# Side-chain replacements in a nanobody against a MoaB/Mog domain protein

The target was a MoaB/Mog domain-containing protein from Gammaproteobacteria.

Target sequence: MKIGALIIGDEILSGKRQDRHFAFLQSILADRGLELSWTIIVGDDAQQLERVIRFSMTSPDLVFSFGGIGATPDDRTRQTVALVKQVGIKPHPDAVREIEAQYGDSAYPNRILMGHLPEGSRIIPNPVNRVPGFSVDNHHFMPGFPEMAWPMVEWILDNNYQDLRDLSPRSERIITITKGRESDLLEIMNEIVDAFPNLLLSSLPHLGDVPYIELSLRGEDDDIEQAMTLMIAAIEKLGFEWSDHTAGNQ

Starting nanobody (both chains numbered sequentially): EVQLQASGGGFVQPGGSLRLSCAASGATLSTYALGWFRQAPGKEREFVSAIVLLGGETHYYADSVKGRFTISRDNSKNTVYLQMNSLRAEDTATYYCAWAIGTRSGRLYEYWGQGTQVTVSS

Co-folded model of the target and the binder:
């Protein structure tokens, strides 16, 4: 099962607000042996939001969506999901109950709109203000506020996806290469990718006064050992220098 | 600018009936929800009834008025009504209408009327 994220808001695209959900998702998924496979940032425009939600919901992926579920007309996520799924929007008894419990009389006339959800939705409890998110299939729609959305993500993972945990942590080895160009290493990189299809190779060149390359191999220990031996031999044959990764190789 | 005018209040004996009206005037906007609230002297404003129009039309009532009050609307007149039957002394209050209205730009506004007095006394 692939895992994706939708980050919704014009304020994110304009740079008015910095997205914090991407880094959070990487961390919380990694704690569970999982990886984020894709992320889409989209604004509040109705046409663009529909295209993105339709693309996302045609897949079996587990998706966490942030933003667009408030009570204002700019909050189009509920309507868009209903359109994509070809269902109506109806009061959800549990959502209405939570909003009434939180706001009492002040839930009306405005805030109660947040309890009208795509038909067939399940609610996601919100520990901060009790205004729930909602789920349709493997898509989970939450507010854009980190203090609300982040506990809700953890609740979803712990209550609905306990079986997704990967208990076999992967190893990684990183080396720093100096006095060389990444282009001179492409042949050996391609040979390693071909010979070790279960390894993830990454190369990150760093520019500056003393340029260097960070090269990473991630996977099983035996494969890493064999592939890095070949990589180091090629590096030394080209006359480049290498060392193990250090905290100062920024 | 949206203006809300509530009317139809008055004096009535216990067990009687009144019909409140709230007409909206000004620029035409999308209505998402509309409702009635009431406030008795020395008490906090409390919810009475609402219509929510998101995804159809759903009617809500406070427990104290269920079965006695009926909310309705006339979309052609931009007017919401509250039919109050079997009135009791505790229904004595100033009744306010409120509308949740959105613009084409997507902003949501909450508008309130000035209120109409309902007095239930023998």
């Amino acid at each position: 099962m692939k895992i994706g994220a939708l980050i919704i808001g014009d304020e994110i695209l304009s740079g008015k607000r910095q997205d914090r959900h991407f880094a959070f998702l990487q961390s919380i998924l990694a704690d569970r042996g999982l990886e984020l496979s894709w992320t889409i940032i989209v604004g509040d425009d109705a046409q663009q939001l529909e295209r993105v939600i339709r693309f996302s919901m045609t897949s079996p992926d587990l998706v966490f969506s942030f933003g667009g579920i408030g009570a204002t007309p700019d909050d189009r996520t509920r309507q868009t999901v209903a359109l994509v799924k070809q269902v109506g929007i109806k009061p959800h008894p549990d959502a209405v109950r939570e909003i009434e419990a939180q706001y009492g009389d002040s839930a009306y006339p405005n805030r109660i709109l947040m309890g009208h959800l795509p038909e067939g939705s399940r609610i996601i409890p919100n520990p901060v203000n009790r205004v729930p998110g909602f789920s349709v299939d493997n898509h989970h729609f939450m507010p854009g506020f980190p203090e609300m959305a982040w506990p809700m993500v953890e609740w979803i993972l712990d209550n609905n996806y306990q079986d997704l945990r990967d208990l076999s942590p992967r190893s990684e080895r990183i080396i720093t290469i100096t006095k060389g160009r990444e282009s001179d290493l492409l042949e050996i990189m391609n040979e390693i990718v071909d010979a070790f299809p279960n390894l993830l190779l990454s190369s990150l060149p760093h520019l500056g006064d003393v340029p260097y390359i960070e090269l990473s191999l991630r996977g099983e220990d035996d494969d890493i050992e064999q592939a890095m031996t070949l990589m180091i031999a090629a590096i030394e044959k080209l006359g480049f220098e290498w060392s193990d990764h250090t905290a100062g190789n920024q | 600018e949206v203006q809300l005018q509530a009317s139809g209040g008055g004096f009535v004996q216990p067990g009687g009936s009144l019909r409140l009206s709230c007409a909206a005037s000004g620029a035409t906007l999308s209505t998402y929800a509309l409702g009635w609230f009431r406030q008795a002297p020395g008490k906090e404003r409390e919810f009475v009834s609402a219509i929510v129009l998101l995804g159809g039309e759903t009617h809500y009532y406070a427990d104290s008025v269920k079965g006695r009050f009926t909310i309705s609307r006339d979309n052609s007149k931009n007017t919401v009504y509250l039919q109050m039957n079997s009135l009791r002394a505790e229904d004595t209050a100033t009744y306010y209408c409120a509308w949740a209205i959105g613009t084409r730009s997507g902003r949501l506004y909450e508008y309130w009327g000035q209120g109409t007095q309902v007095t239930v006394s023998s």

All structures and binding effects were computed, not measured.

## Design 1: V52->Q

The binder's V52, in CDR2, rested against target H116. With V52->Q, the binder was predicted to bind far less readily, and the replacement was dropped. No reliable complex emerged. A longer, polar side chain may have suited this spot poorly.

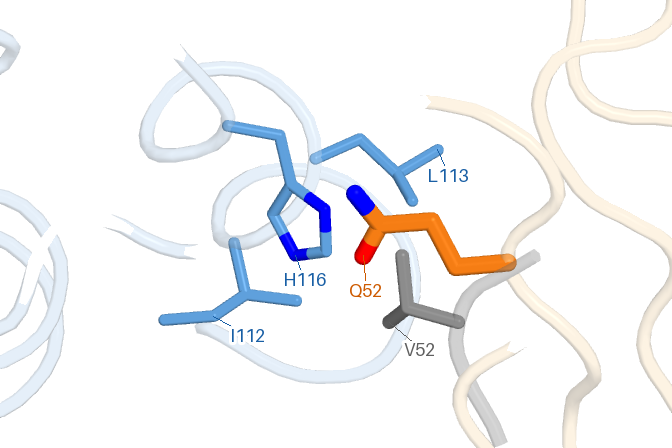
V52->Q beside target I112, L113 and H116, with the old side chain gray, the new one orange and target residues blue. Only one of the repeated predictions is pictured each time, with dashes for its possible hydrogen bonds; only those that persist from model to model count as bonds in the text.

## Design 2: A98->S/G106->I/L108->F

In the binder's CDR3, A98 contacted target P109, G106 grazed target T72, P73 and D74, and L108 lay against target P73 and N110. In this variant, the predicted hold on the target was far weaker, so the parent sequence stayed. The binder could not be placed confidently. Added bulk may have crowded the interface, but no replacement could be blamed individually.

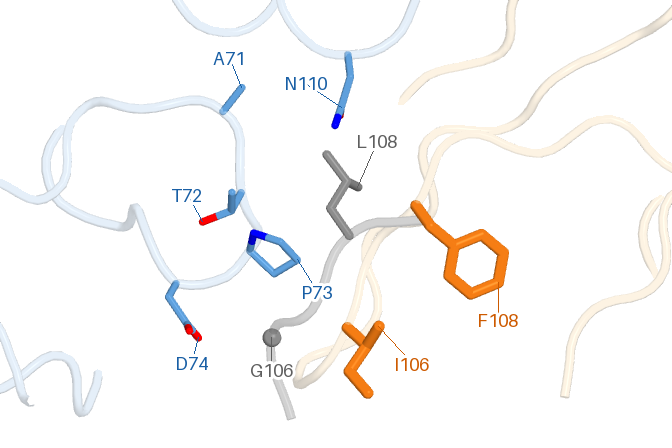
L108->F and G106->I near target A71, T72, P73, D74 and N110.

## Design 3: Y32->M/L54->M/R107->N

Binder Y32, in CDR1, touched target P73 and L113. CDR2's L54 touched target Q79 and L113 and made a backbone hydrogen bond to H116, while CDR3's R107 skimmed target P73. Against the parent sequence, this variant won on predicted affinity and became the new parent.

M32 retained only L113, and N107 remained marginal. M54 lost the hydrogen bond but lay against target Q79, I89, L113 and H116. Flexible methionine may have fitted this partly hydrophobic patch well, although the gain belonged to the set as a whole.

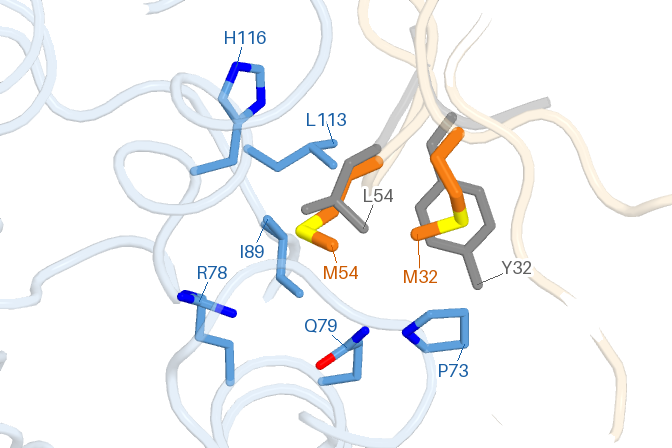
L54->M and Y32->M with target P73, R78, Q79, I89, L113 and H116.

## Design 4: M32->E/V52->L/T103->V

Binder M32 contacted target L113, V52 contacted target L113 and H116, and CDR3's T103 had no consistent partner. Carrying these replacements, the binder was expected to bind far less readily, and they were discarded. The complex was too uncertain to interpret. A charge beside leucine could have been costly, as could enlarging position 52 again.

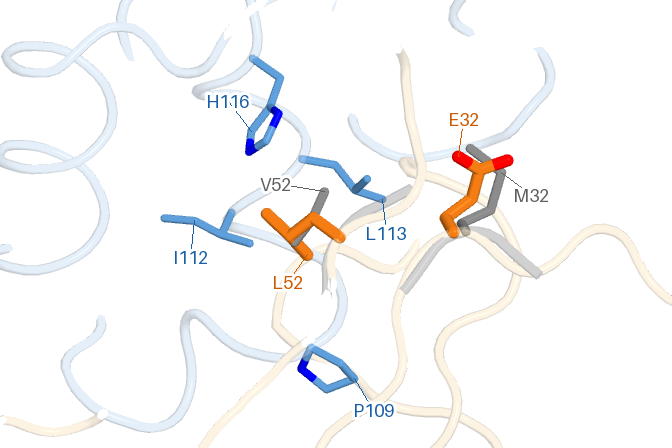
V52->L and M32->E, overlaid on the parent's pose, near target P109, I112, L113 and H116.

## Design 5: L108->Q

The binder's L108 lay against target T72, P73 and N110. In the L108->Q variant, the modelled hold was stronger, and the replacement was kept. Q108 hydrogen-bonded to the backbone of target S106 and leaned on target R111. Its amide probably suited this polar surface, where leucine's side chain could make no hydrogen bonds.

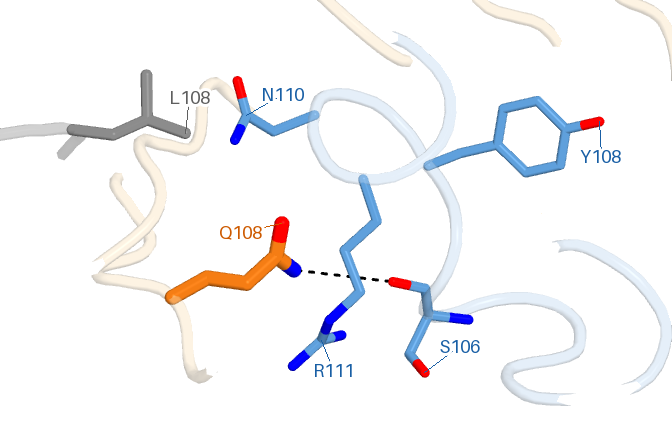
L108->Q, with the old binder overlaid on the new pose, near target S106, Y108, N110 and R111.

## Design 6: G35->L/A100->P/I101->R

Binder G35, in CDR1, brushed target P109. In CDR3, A100 sat against that proline, and I101 lightly touched target P73 and N110. Against the parent sequence, this variant lost heavily on predicted affinity and was set aside. No dependable pose was found. Crowding around P109 or proline's backbone constraint might explain this, but the effects were not separable.

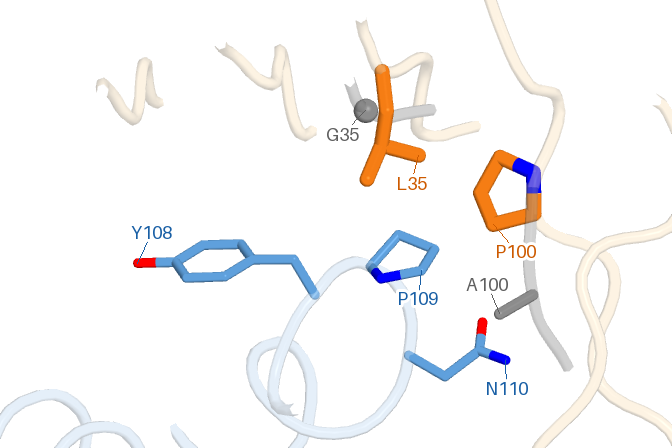
A100->P and G35->L near target Y108, P109 and N110.

## Design 7: T58->F/A100->S/R104->I

Binder T58, in CDR2, contacted target H116, A100 contacted target P109, and CDR3's R104 grazed target T72 and F145. With these replacements, the binder was predicted to bind about as before, so the parent remained.

F58 extended to target K90 and P91. I104 met target V131, P143 and F145 and made a backbone hydrogen bond to N129, while binder M54 gained one to target H116. However, S100 only skimmed target P109 and N110, and binder Q108 lost its bond to target S106. Gains and losses may have cancelled.

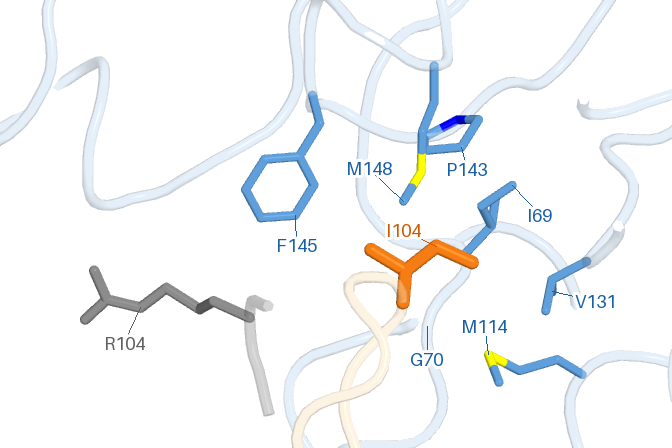
R104->I, with the old binder overlaid on the new pose, near target I69, V131, P143 and F145.

## Design 8: G102->S

The binder's G102, in CDR3, shared a backbone-to-backbone hydrogen bond with target A71. In the G102->S variant, the computed hold was far weaker, and glycine was retained.

The pose shifted, leaving S102 just brushing target P73. Binder Q108 traded its bond to target S106 for one to N110, G106 lost its bond to target R111, and M54 left target Q79. Glycine probably allowed a close approach or backbone shape that serine could not.

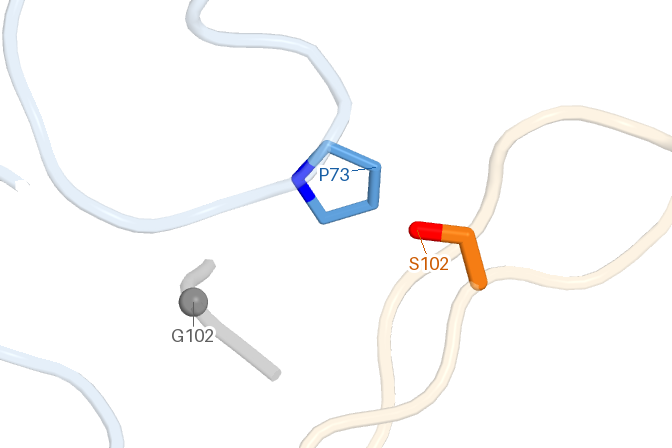
G102->S, with the old binder overlaid on the new pose, beside target P73.

## Design 9: L34->P

Binder L34, in CDR1, made only slight contact with target P109. Against the parent sequence, L34->P lost on predicted affinity and was not kept.

P34 had no steady partner, and the binder moved. Its A33 left target P109, F37 left target Y108, and G106 lost its bond to target R111. New contacts with target V96, S106 and N110 apparently did not compensate. Proline may have distorted the strand supporting A33 and F37.

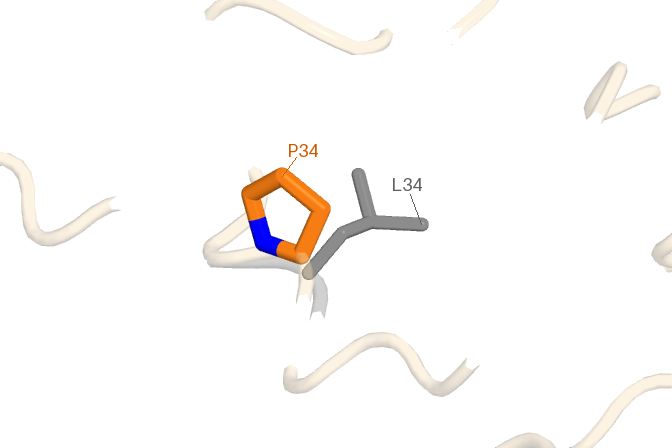
L34->P, with the old binder overlaid on the new pose and no target residue close enough to draw.

## Design 10: G55->K

Binder G55, in CDR2, lay at the fringe of target I89. Given G55->K, the binder was expected to bind far less readily, and the parent stood. No trustworthy complex resulted. So slight a contact explained little, though the loop may have needed glycine's flexibility.

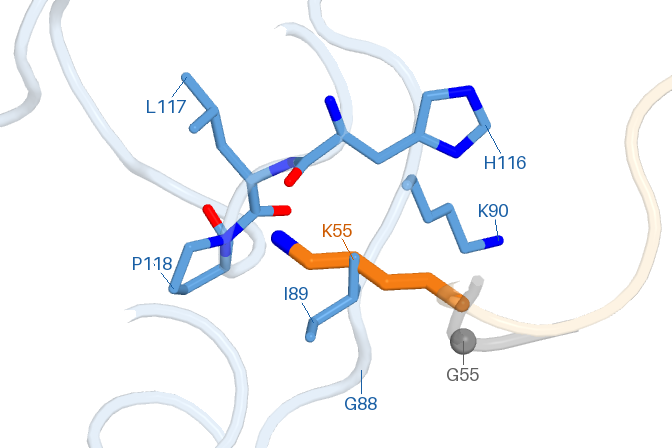
G55->K, overlaid on the parent's pose, near target I89, K90 and H116.

## Design 11: A100->V

The binder's A100 rested on target P109. In the A100->V variant, the predicted hold was weaker, so alanine stayed. V100 touched both P109 and N110 of the target, but binder G106 and Q108 lost their hydrogen bonds, and Q108 left target R111. The branched side chain probably displaced the rest of CDR3.

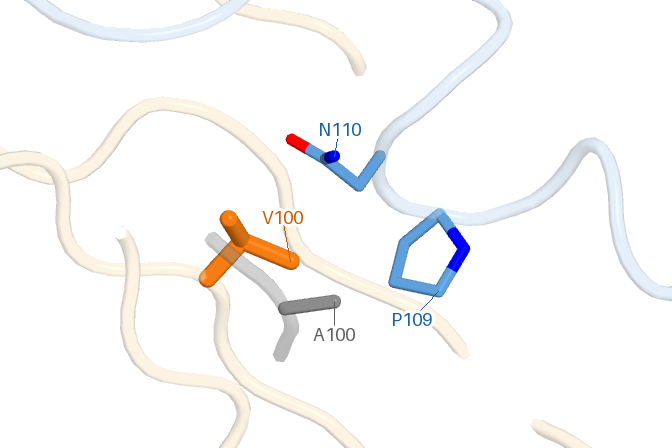
A100->V beside target P109 and N110.

## Design 12: N107->D

Binder N107 grazed target R111. Against the parent sequence, N107->D roughly tied on predicted affinity and was not adopted. D107 formed no lasting contact despite the nearby positive charge, suggesting that this side chain contributed little.

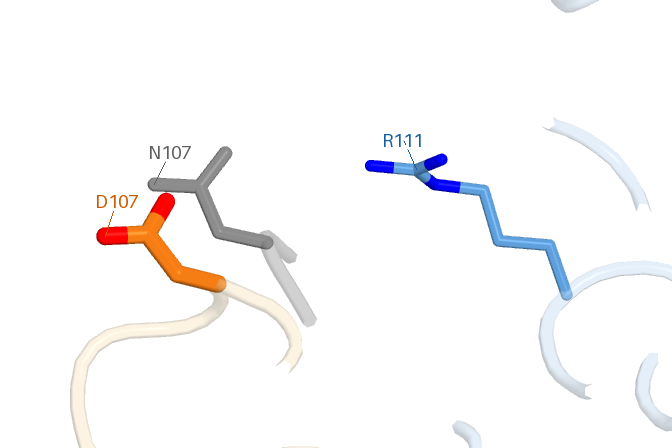
N107->D near target R111.

## Design 13: R104->E

Binder R104 only skimmed target T72 and F145. With R104->E, the binder was predicted to bind more readily, and this became the parent sequence.

E104 lay against target G67, I69, P143 and F145 and hydrogen-bonded to the backbone of G68, I69 and G144. Nearby, binder A100 gained a backbone bond to target N110, while I101 and G102 engaged target T72. Backbone NH groups in glycine-rich loops often cradle anions, which probably outweighed repulsion from the target's nearby D75.

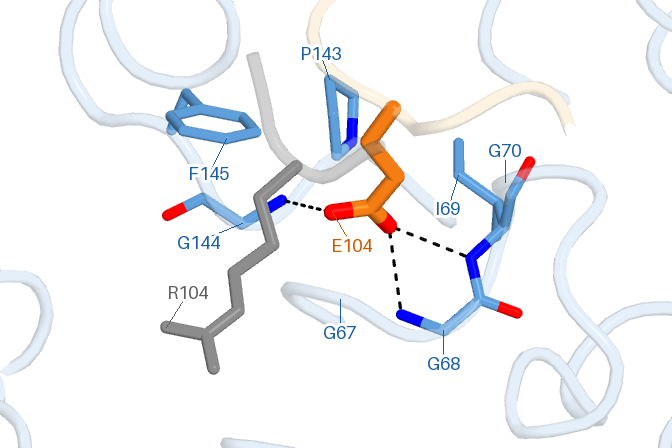
R104->E, with the old binder overlaid on the new pose, among target G67, G68, I69, G70, P143, G144 and F145.

## Design 14: S105->E

The binder's S105, in CDR3, touched target F145. In the S105->E variant, the modelled hold was essentially unchanged, and serine stayed. E105 kept the same contact, its charge apparently finding no partner.

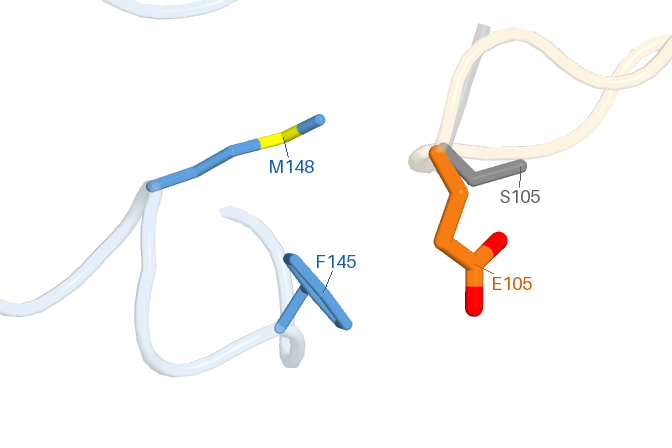
S105->E near target F145 and M148.

## Design 15: E104->D

Binder E104 bridged the target's G67–I69 and P143–F145 loops. Against the parent sequence, E104->D lost on predicted affinity, and glutamate was retained.

D104 hydrogen-bonded to the backbone of target G70 and G144 and still touched P143, but lost G67, G68, I69 and F145 while remaining near D75. With the charge unchanged, its shorter reach was the likely cause.

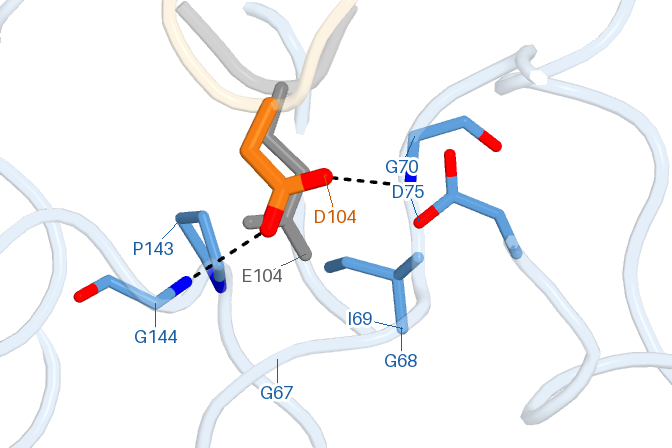
E104->D among target G67, G68, I69, G70, D75, P143 and G144.

## What the predictions favored

The best design carried Y32->M/L54->M/R104->E/R107->N/L108->Q. Its predicted binding was far better than the starting nanobody's, and its interface was modelled with confidence.

Final sequence: EVQLQASGGGFVQPGGSLRLSCAASGATLSTMALGWFRQAPGKEREFVSAIVLMGGETHYYADSVKGRFTISRDNSKNTVYLQMNSLRAEDTATYYCAWAIGTESGNQYEYWGQGTQVTVSS

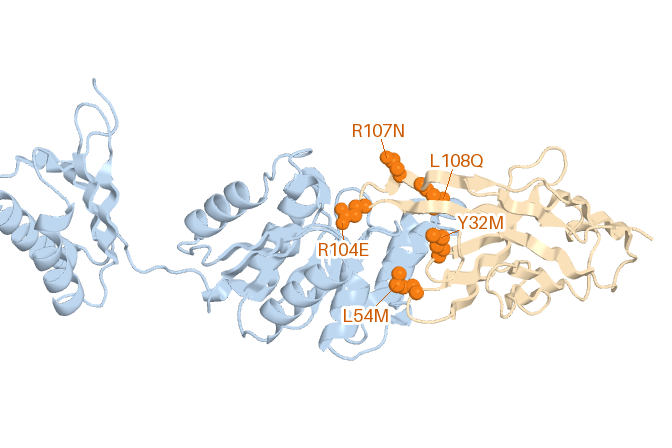
The final complex, with the target pale blue, the binder pale orange and side chains that differ from the start as orange spheres.

Target Y108 and P109 were covered by the binder's aromatic F37, F47 and Y60 and small A33, A50 and A100. The neighboring surface around target L113 and H116 took binder V52, M54, T58 and Y60. The predictions favored compact residues at binder positions 52 and 100, while methionine at 54 was supported only as part of a set.

In CDR3, they favored glutamate at 104 to reach the target's glycine-rich loop, glycine at 102 to pair with the backbone of target A71 and T72, and glutamine at 108 beside target R111. Acidic side chains at binder positions 105 and 107 added nothing evident. The predictions argued against shortening E104, replacing G55 with lysine or G102 with serine, putting proline at 34, and introducing glutamine at 52 or valine at 100.